Binder mutants against dephospho-CoA kinase

Target, dephospho-CoA kinase: MLAIGITGSYASGKTFILDYLAEKGYKTFCADRCIKELYQDLSVQTQILKLLPELESFNIGKISNLIYNNDLAREKLQNFIYPLLIDKLILFKKENANSKFGFAEIPLLYEAKFDKYFDFVVTIYCSEEIRMQRAITRTSFDIEIYNKIKEIQLSQESKIAKADFAINSGVDMLDLEKQIEKLILVIARKL

Starting binder: MSEAKVILVLLFGISPDDDISDEAAERALPEFRSSLEAYGLSFSRNALYWRGRALIRRRRRRRRQ

Structure prediction before any mutation:
Amino acid sequence: MLAIGITGSYASGKTFILDYLAEKGYKTFCADRCIKELYQDLSVQTQILKLLPELESFNIGKISNLIYNNDLAREKLQNFIYPLLIDKLILFKKENANSKFGFAEIPLLYEAKFDKYFDFVVTIYCSEEIRMQRAITRTSFDIEIYNKIKEIQLSQESKIAKADFAINSGVDMLDLEKQIEKLILVIARKL
Amino acid sequence: MSEAKVILVLLFGISPDDDISDEAAERALPEFRSSLEAYGLSFSRNALYWRGRALIRRRRRRRRQ
Repeated sequence: MLAIGITGSYASGKTFILDYLAEKGYKTFCADRCIKELYQDLSVQTQILKLLPELESFNIGKISNLIYNNDLAREKLQNFIYPLLIDKLILFKKENANSKFGFAEIPLLYEAKFDKYFDFVVTIYCSEEIRMQRAITRTSFDIEIYNKIKEIQLSQESKIAKADFAINSGVDMLDLEKQIEKLILVIARKL
Repeated sequence: MSEAKVILVLLFGISPDDDISDEAAERALPEFRSSLEAYGLSFSRNALYWRGRALIRRRRRRRRQ
């Protein structure tokens, strides 16, 4: 199975593209959804509370606020959660080994050094103006959190230089679909 | 082997021993790139080159063993 990593800046359209691929019948993995599932495990919750004494109780909103405002707390949480995420990614690849393709969305793919798990990496990009417009429409948009995410992530230019392919999400739906279909044709010919 | 040929071996699964010359590959790759860019899809020559080199080296080791 060809394993394809999808990354890109916050609000660049990664999840939309992953969901498009899932709707077409491709096997997909979403890191953010995987982490939400891990957070529902009581053993995981207990270990996080031990790891982060700043937390009085397990609450996703309080965790989010803590890690965006405290670099040490963020690093501790990442060092605990990323090995669990890697195990889930390895399981995804194993369960789908008979499929031609597997697509995994990982926002911090390069920052967390997840690139070694993929045969190709695709970055999704668009202008900061479009990313801001998309971010503002999100239910819990917070400009301070948006700006802190930008500080944590590699620049969009760095991701474009590191990735094998780049998809422009700042275009209309028809042109976006054409890029996705063309990418699939290109990587499929290697097979 | 030229950079362009390495990238084409990776993407199209052609043999490094195929009839395509390094000169032909260097002319073909920019045209292929332009056809993708018409859709907004691009690629990194450097990223694909290093990936293609790793693939070719691995296949050559398997054949010699």

All structures and effects on binding described here came from a prediction model, so they are plausible estimates and not measurements.

1. The first mutant had glutamate in place of Ser35, a residue in the binder's second helix with no consistent target contact. Predicted binding was greatly reduced, and the starting design was kept. The mutant could not be placed reliably on the target, and the contacts did not explain why.

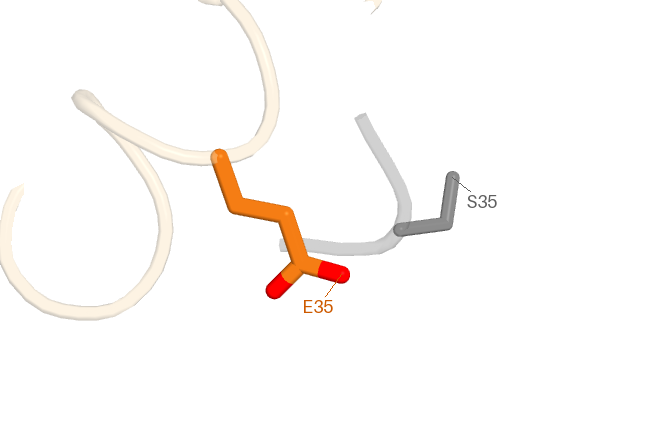
Glutamate in place of Ser35, with the old side chain gray and the new one orange; target residues, blue in close-ups, are too distant to appear here. Dashes in these pictures mark polar contacts in a single prediction; a bond that most other predictions lack is treated as absent in the text.

2. Phenylalanine went in place of Tyr39, which lay in the second helix against the target's Lys182. The edit was computed to be strongly unfavorable and was dropped. No dependable binding arrangement emerged. Since only a hydroxyl was removed, the polar tip of the ring may matter beside this charged stretch of target helix.

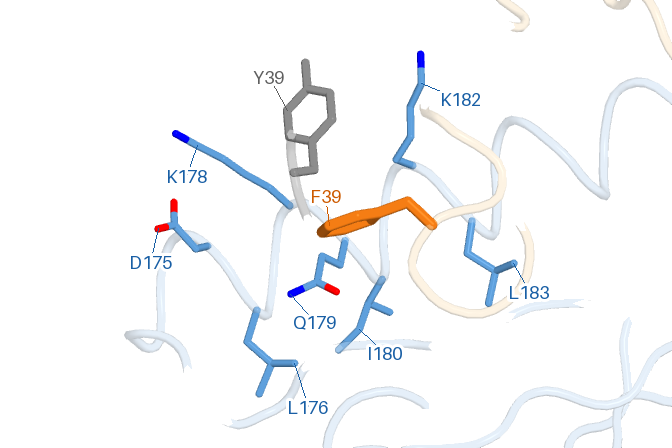
Phenylalanine in place of Tyr39, with target residues including Asp175, Lys178, Gln179 and Lys182.

3. Histidine was tried in place of Phe43, a binder loop residue that rested on Phe165 in a target strand. Predicted binding was sharply reduced, so phenylalanine stayed. The binder's position became uncertain. A smaller, more polar ring probably made a poor partner for the target's aromatic side chain.

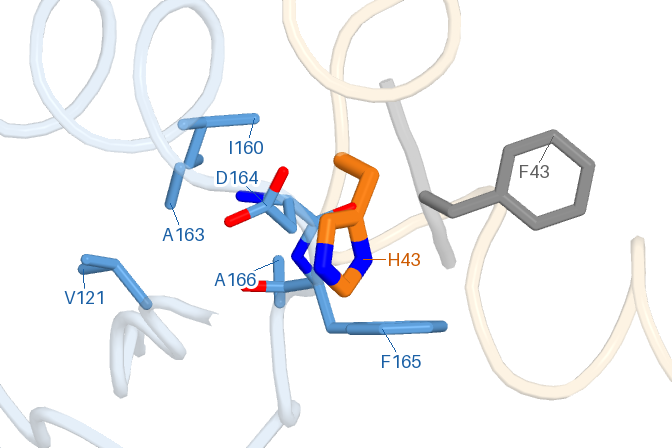
Histidine in place of Phe43, with target residues including Val121, Ile160 and Phe165.

4. This mutant carried arginine in place of Trp50, which sat in the binder's third helix without a lasting target contact. Predicted binding was improved, and the mutant became the best design so far. Arg50 only grazed the target's Lys162, too little to explain the gain. Replacing a bulky, possibly exposed ring with a water-friendly side chain may have suited the binder's surface.

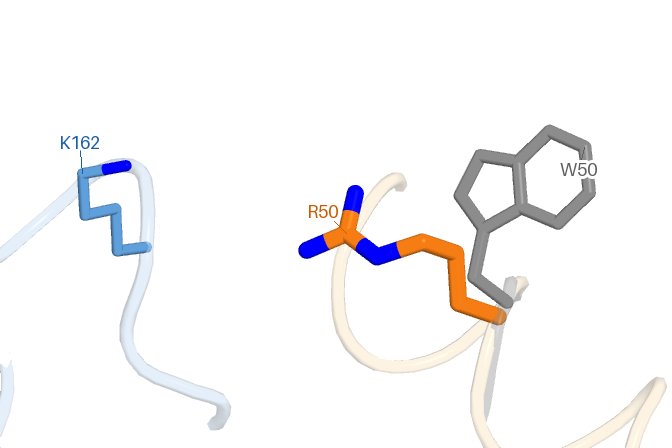
Arginine in place of Trp50, with the target's Lys162.

5. Next came phenylalanine in place of Arg51. This third-helix arginine had hydrogen-bonded to the backbone of the target's Phe118 and Asp119, lain against Asp119, Phe120 and Asp164, and formed a salt bridge with Asp164. The edit was computed to be highly unfavorable and was discarded. No reliable complex was obtained, plausibly because a neutral ring could supply neither the hydrogen bonds nor the charge pairing.

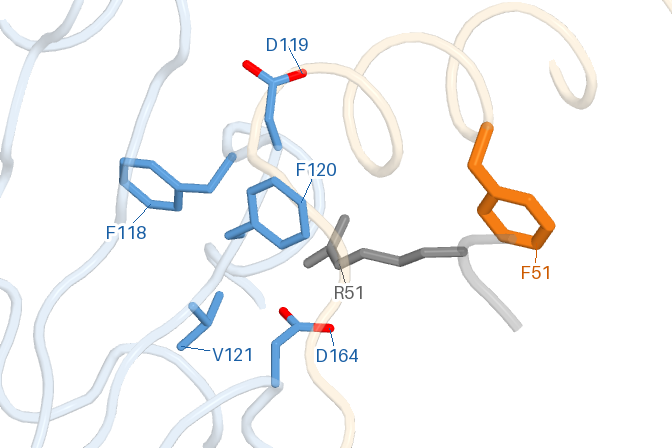
Phenylalanine in place of Arg51, with target residues including Phe118, Asp119, Phe120 and Asp164.

6. Valine was put in place of Ala47, a third-helix residue touching the target's Asp164. Against the best design so far, predicted binding was much reduced, and alanine was retained. The model could not settle where the binder sat. Branched valine may have crowded a close approach to the target, and it also suits a helix less well than alanine.

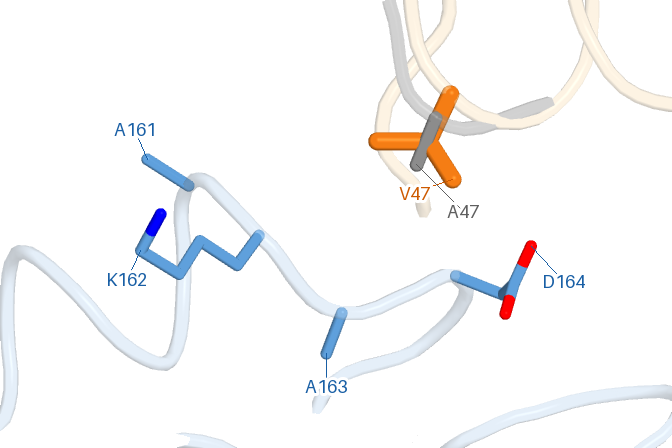
Valine in place of Ala47, with the target's Ala161, Lys162, Ala163 and Asp164.

7. The next edit put lysine in place of Arg50, which had only brushed the target's Lys162. Predicted binding was essentially unchanged, and arginine stayed. Lys50 made no persistent target contact. The brush with Lys162 therefore seemed dispensable, and either long, positively charged side chain appeared to serve here.

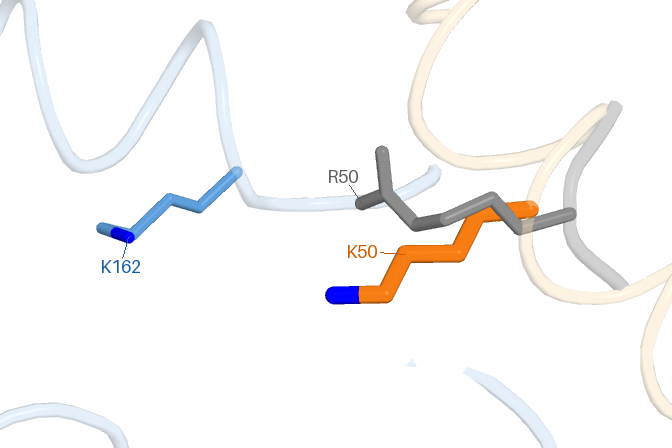
Lysine in place of Arg50, with the target's Lys162.

8. Phenylalanine was introduced in place of Ser42, a binder loop residue whose backbone hydrogen-bonded to that of the target's Ala166. This was computed to be very unfavorable, so serine remained. The mutant had no well-defined position on the target. Although the original bond did not use the side chain, a large ring may have disturbed the loop shape that aligned the two backbones.

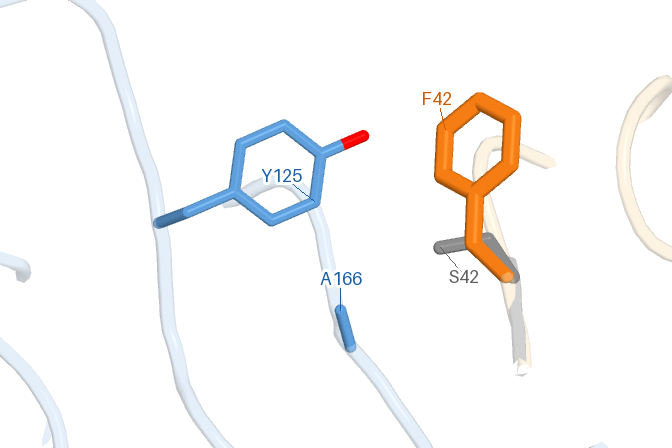
Phenylalanine in place of Ser42, with the target's Tyr125 and Ala166.

9. Glutamate in place of Ser35 was tested on the design carrying Arg50, where the serine still had no regular target contact. Predicted binding was improved, making this the best design so far. Glu35 lay against the target's Lys182 and formed a salt bridge with it, a likely source of the gain. The same edit had been strongly unfavorable in the first mutant, which differed only in having Trp50. Its computed effect thus depended on the rest of the binder, in a way the contacts did not explain.

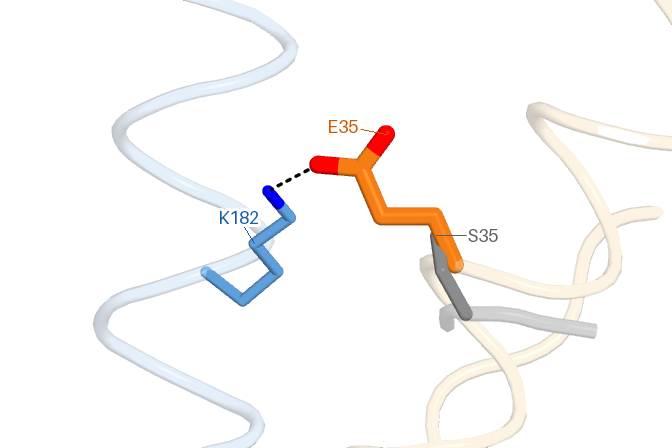
Glutamate in place of Ser35, with the target's Lys182.

10. Leucine went in place of Phe43, the binder loop residue lying on the target's Phe165. Predicted binding was reduced by a wide margin, and the edit was set aside. The complex could not be modelled with confidence. Taken with the histidine mutant, this suggested that neither a hydrophobic side chain nor a ring was enough alone, and that the site preferred a large, flat, nonpolar group.

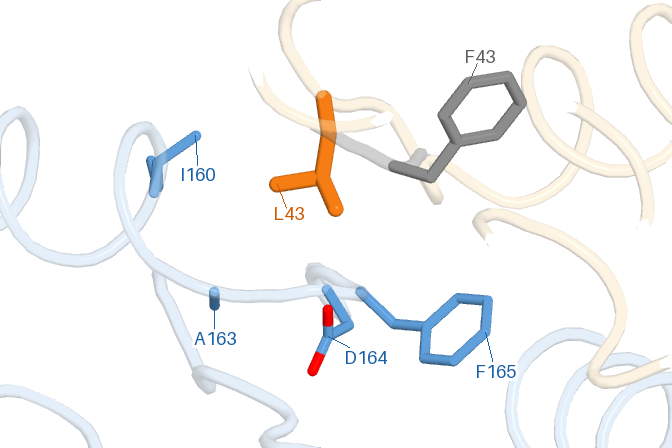
Leucine in place of Phe43, with the target's Ile160, Ala163, Asp164 and Phe165.

11. This mutant had glutamine in place of Leu41, a binder loop residue nestled against Lys182 and Leu183 of the target. The edit was computed to be strongly unfavorable and was not kept. No trustworthy placement was found. A polar amide was probably ill suited to a surface formed by leucine and the hydrocarbon stem of lysine.

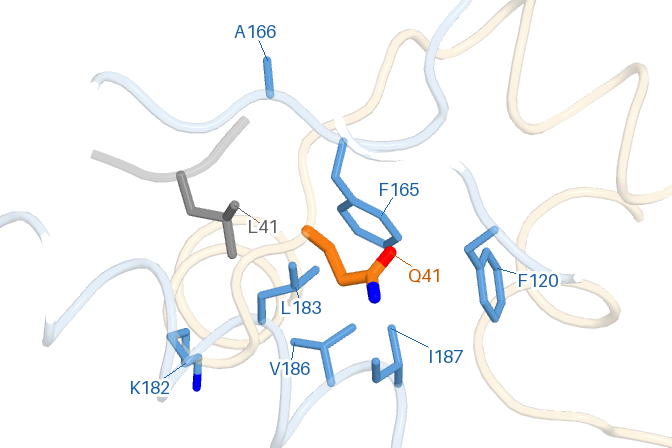
Glutamine in place of Leu41, with target residues including Phe165, Lys182, Leu183 and Val186.

12. Tryptophan was then tried in place of Leu41, changing the same contact with the target's Lys182 and Leu183. Predicted binding was greatly reduced, and leucine was retained. The binder's position was again unresolved. Tryptophan is largely nonpolar but much bulkier, so the two edits at this position suggested a need for both hydrophobic character and moderate size.

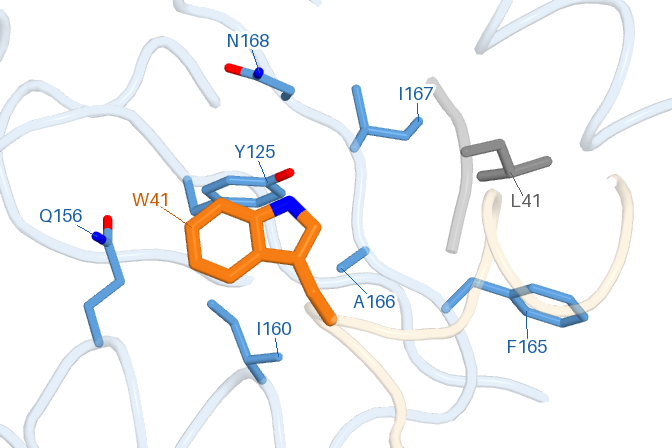
Tryptophan in place of Leu41, with target residues including Tyr125, Ile160, Phe165 and Ile167.

13. Glutamate was put in place of Leu36, which leaned on the target's Lys182 from the binder's second helix. The computed effect was highly unfavorable, and leucine stayed. There was no dependable complex to inspect. Despite the nearby positive charge, this position probably needed nonpolar packing, and partly burying a carboxylate would have been costly.

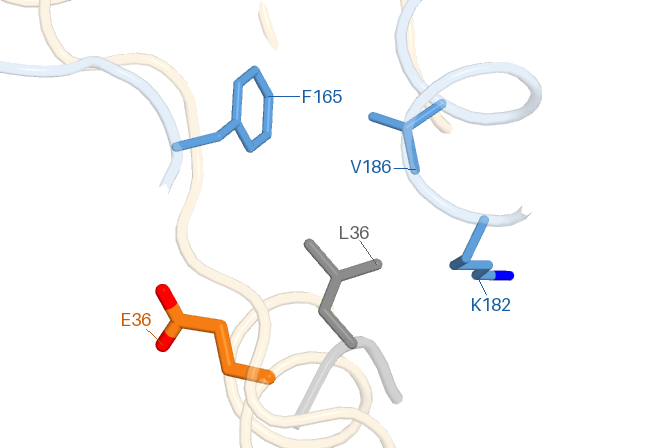
Glutamate in place of Leu36, with the target's Phe165, Lys182 and Val186.

14. Alanine went in place of Pro30, a second-helix residue with no sustained target contact. The edit was computed to be favorable and joined Arg50 and Glu35 in the best design so far. Ala30 made no sustained contact either, so the benefit was presumably indirect. Proline lacks the backbone hydrogen used in helical bonding, and alanine may have steadied the helix that presents the binder's Phe32, Glu35, Leu36 and Tyr39.

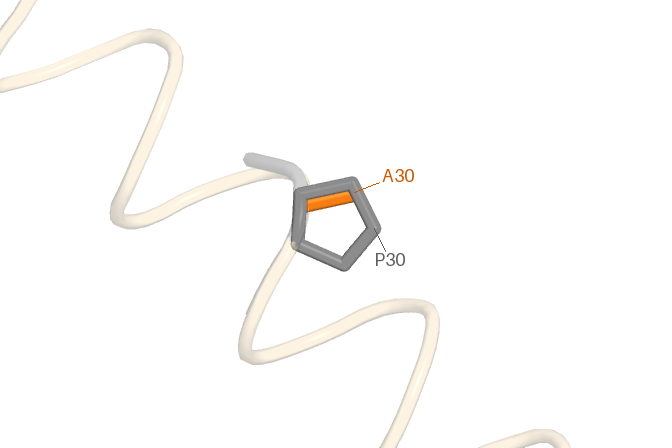
Alanine in place of Pro30, with no target residue near enough to be drawn.

15. Asparagine was tested in place of Leu48, a third-helix residue that pressed against the target's Phe120, Asp164 and Phe165. Predicted binding was sharply reduced, and the edit was dropped. Asn48 hydrogen-bonded to the backbone of the target's Asp164 but lost the packing. One polar bond apparently could not make up for nonpolar contact with two aromatic rings.

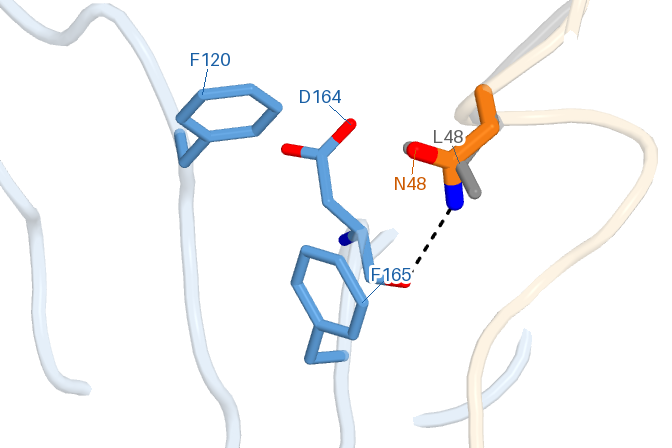
Asparagine in place of Leu48, with the target's Phe120, Asp164 and Phe165.

16. Proline was tried in place of Leu48, again changing the residue that met the target's Phe120, Asp164 and Phe165. This was computed to be very unfavorable, so leucine remained. The binder could not be positioned with any certainty. Proline probably gave up the same packing as asparagine and may also have distorted the third helix.

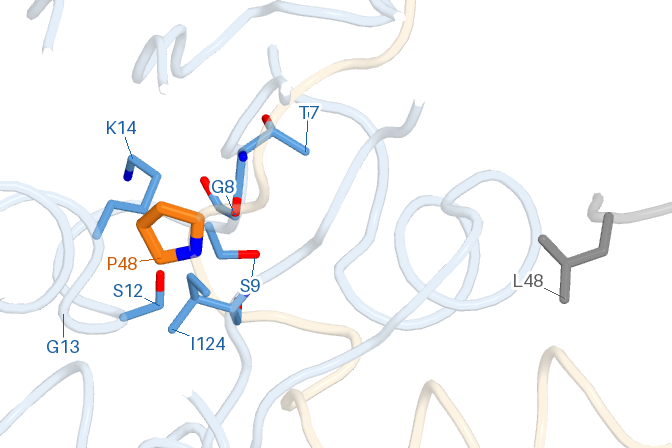
Proline in place of Leu48, with target residues including Thr7, Ser9, Lys14 and Ile124.

The best design overall carried alanine in place of Pro30, glutamate in place of Ser35 and arginine in place of Trp50. Its predicted binding was greatly improved over the start, and its interface was modelled with confidence.

Final binder: MSEAKVILVLLFGISPDDDISDEAAERALAEFRSELEAYGLSFSRNALYRRGRALIRRRRRRRRQ

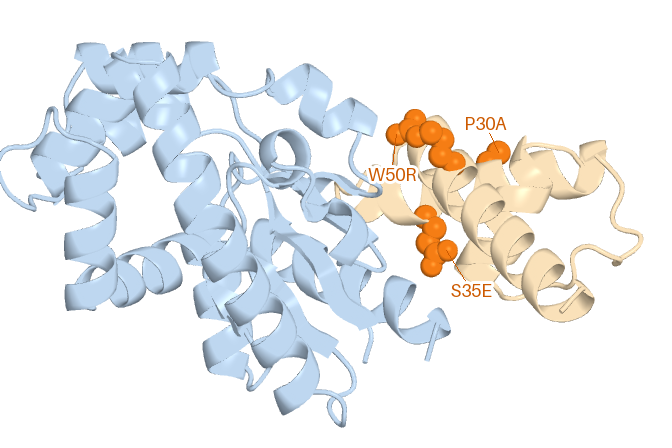
The whole final complex, with the target pale blue, the binder pale orange and the side chains that differ from the start as orange spheres.

The predictions favored a binder that covered the target's Phe120, Phe165 and neighboring helix with well-fitted nonpolar side chains. On the binder, that meant leucine at positions 36, 41 and 48 and phenylalanine at 43. The binder's Leu10 and Leu11 also met the target's Phe120, while its Phe12 and Phe32 met the target's Arg189 and Val186, respectively, although these four were never varied.

Around that core, the favored polar contacts were binder Arg51 with the target's Asp164 and nearby backbone, and binder Glu35 with the target's Lys182, which helped with Arg50 present but not with Trp50. Position 39 was best left as tyrosine, lying against the target's Lys178 and Lys182. The binder's Ser42 and Ser44 paired backbone to backbone with the target's Ala166 and Asp164. Away from the main contacts, the predictions preferred alanine to proline at binder position 30, and arginine or lysine at 50.

The predictions argued against putting polar or charged groups in the nonpolar core, reshaping binder residue 43, adding bulk at 41, 42 or 47, removing the hydroxyl of Tyr39, trading Arg51 for a nonpolar ring, and having proline at helical positions 30 or 48.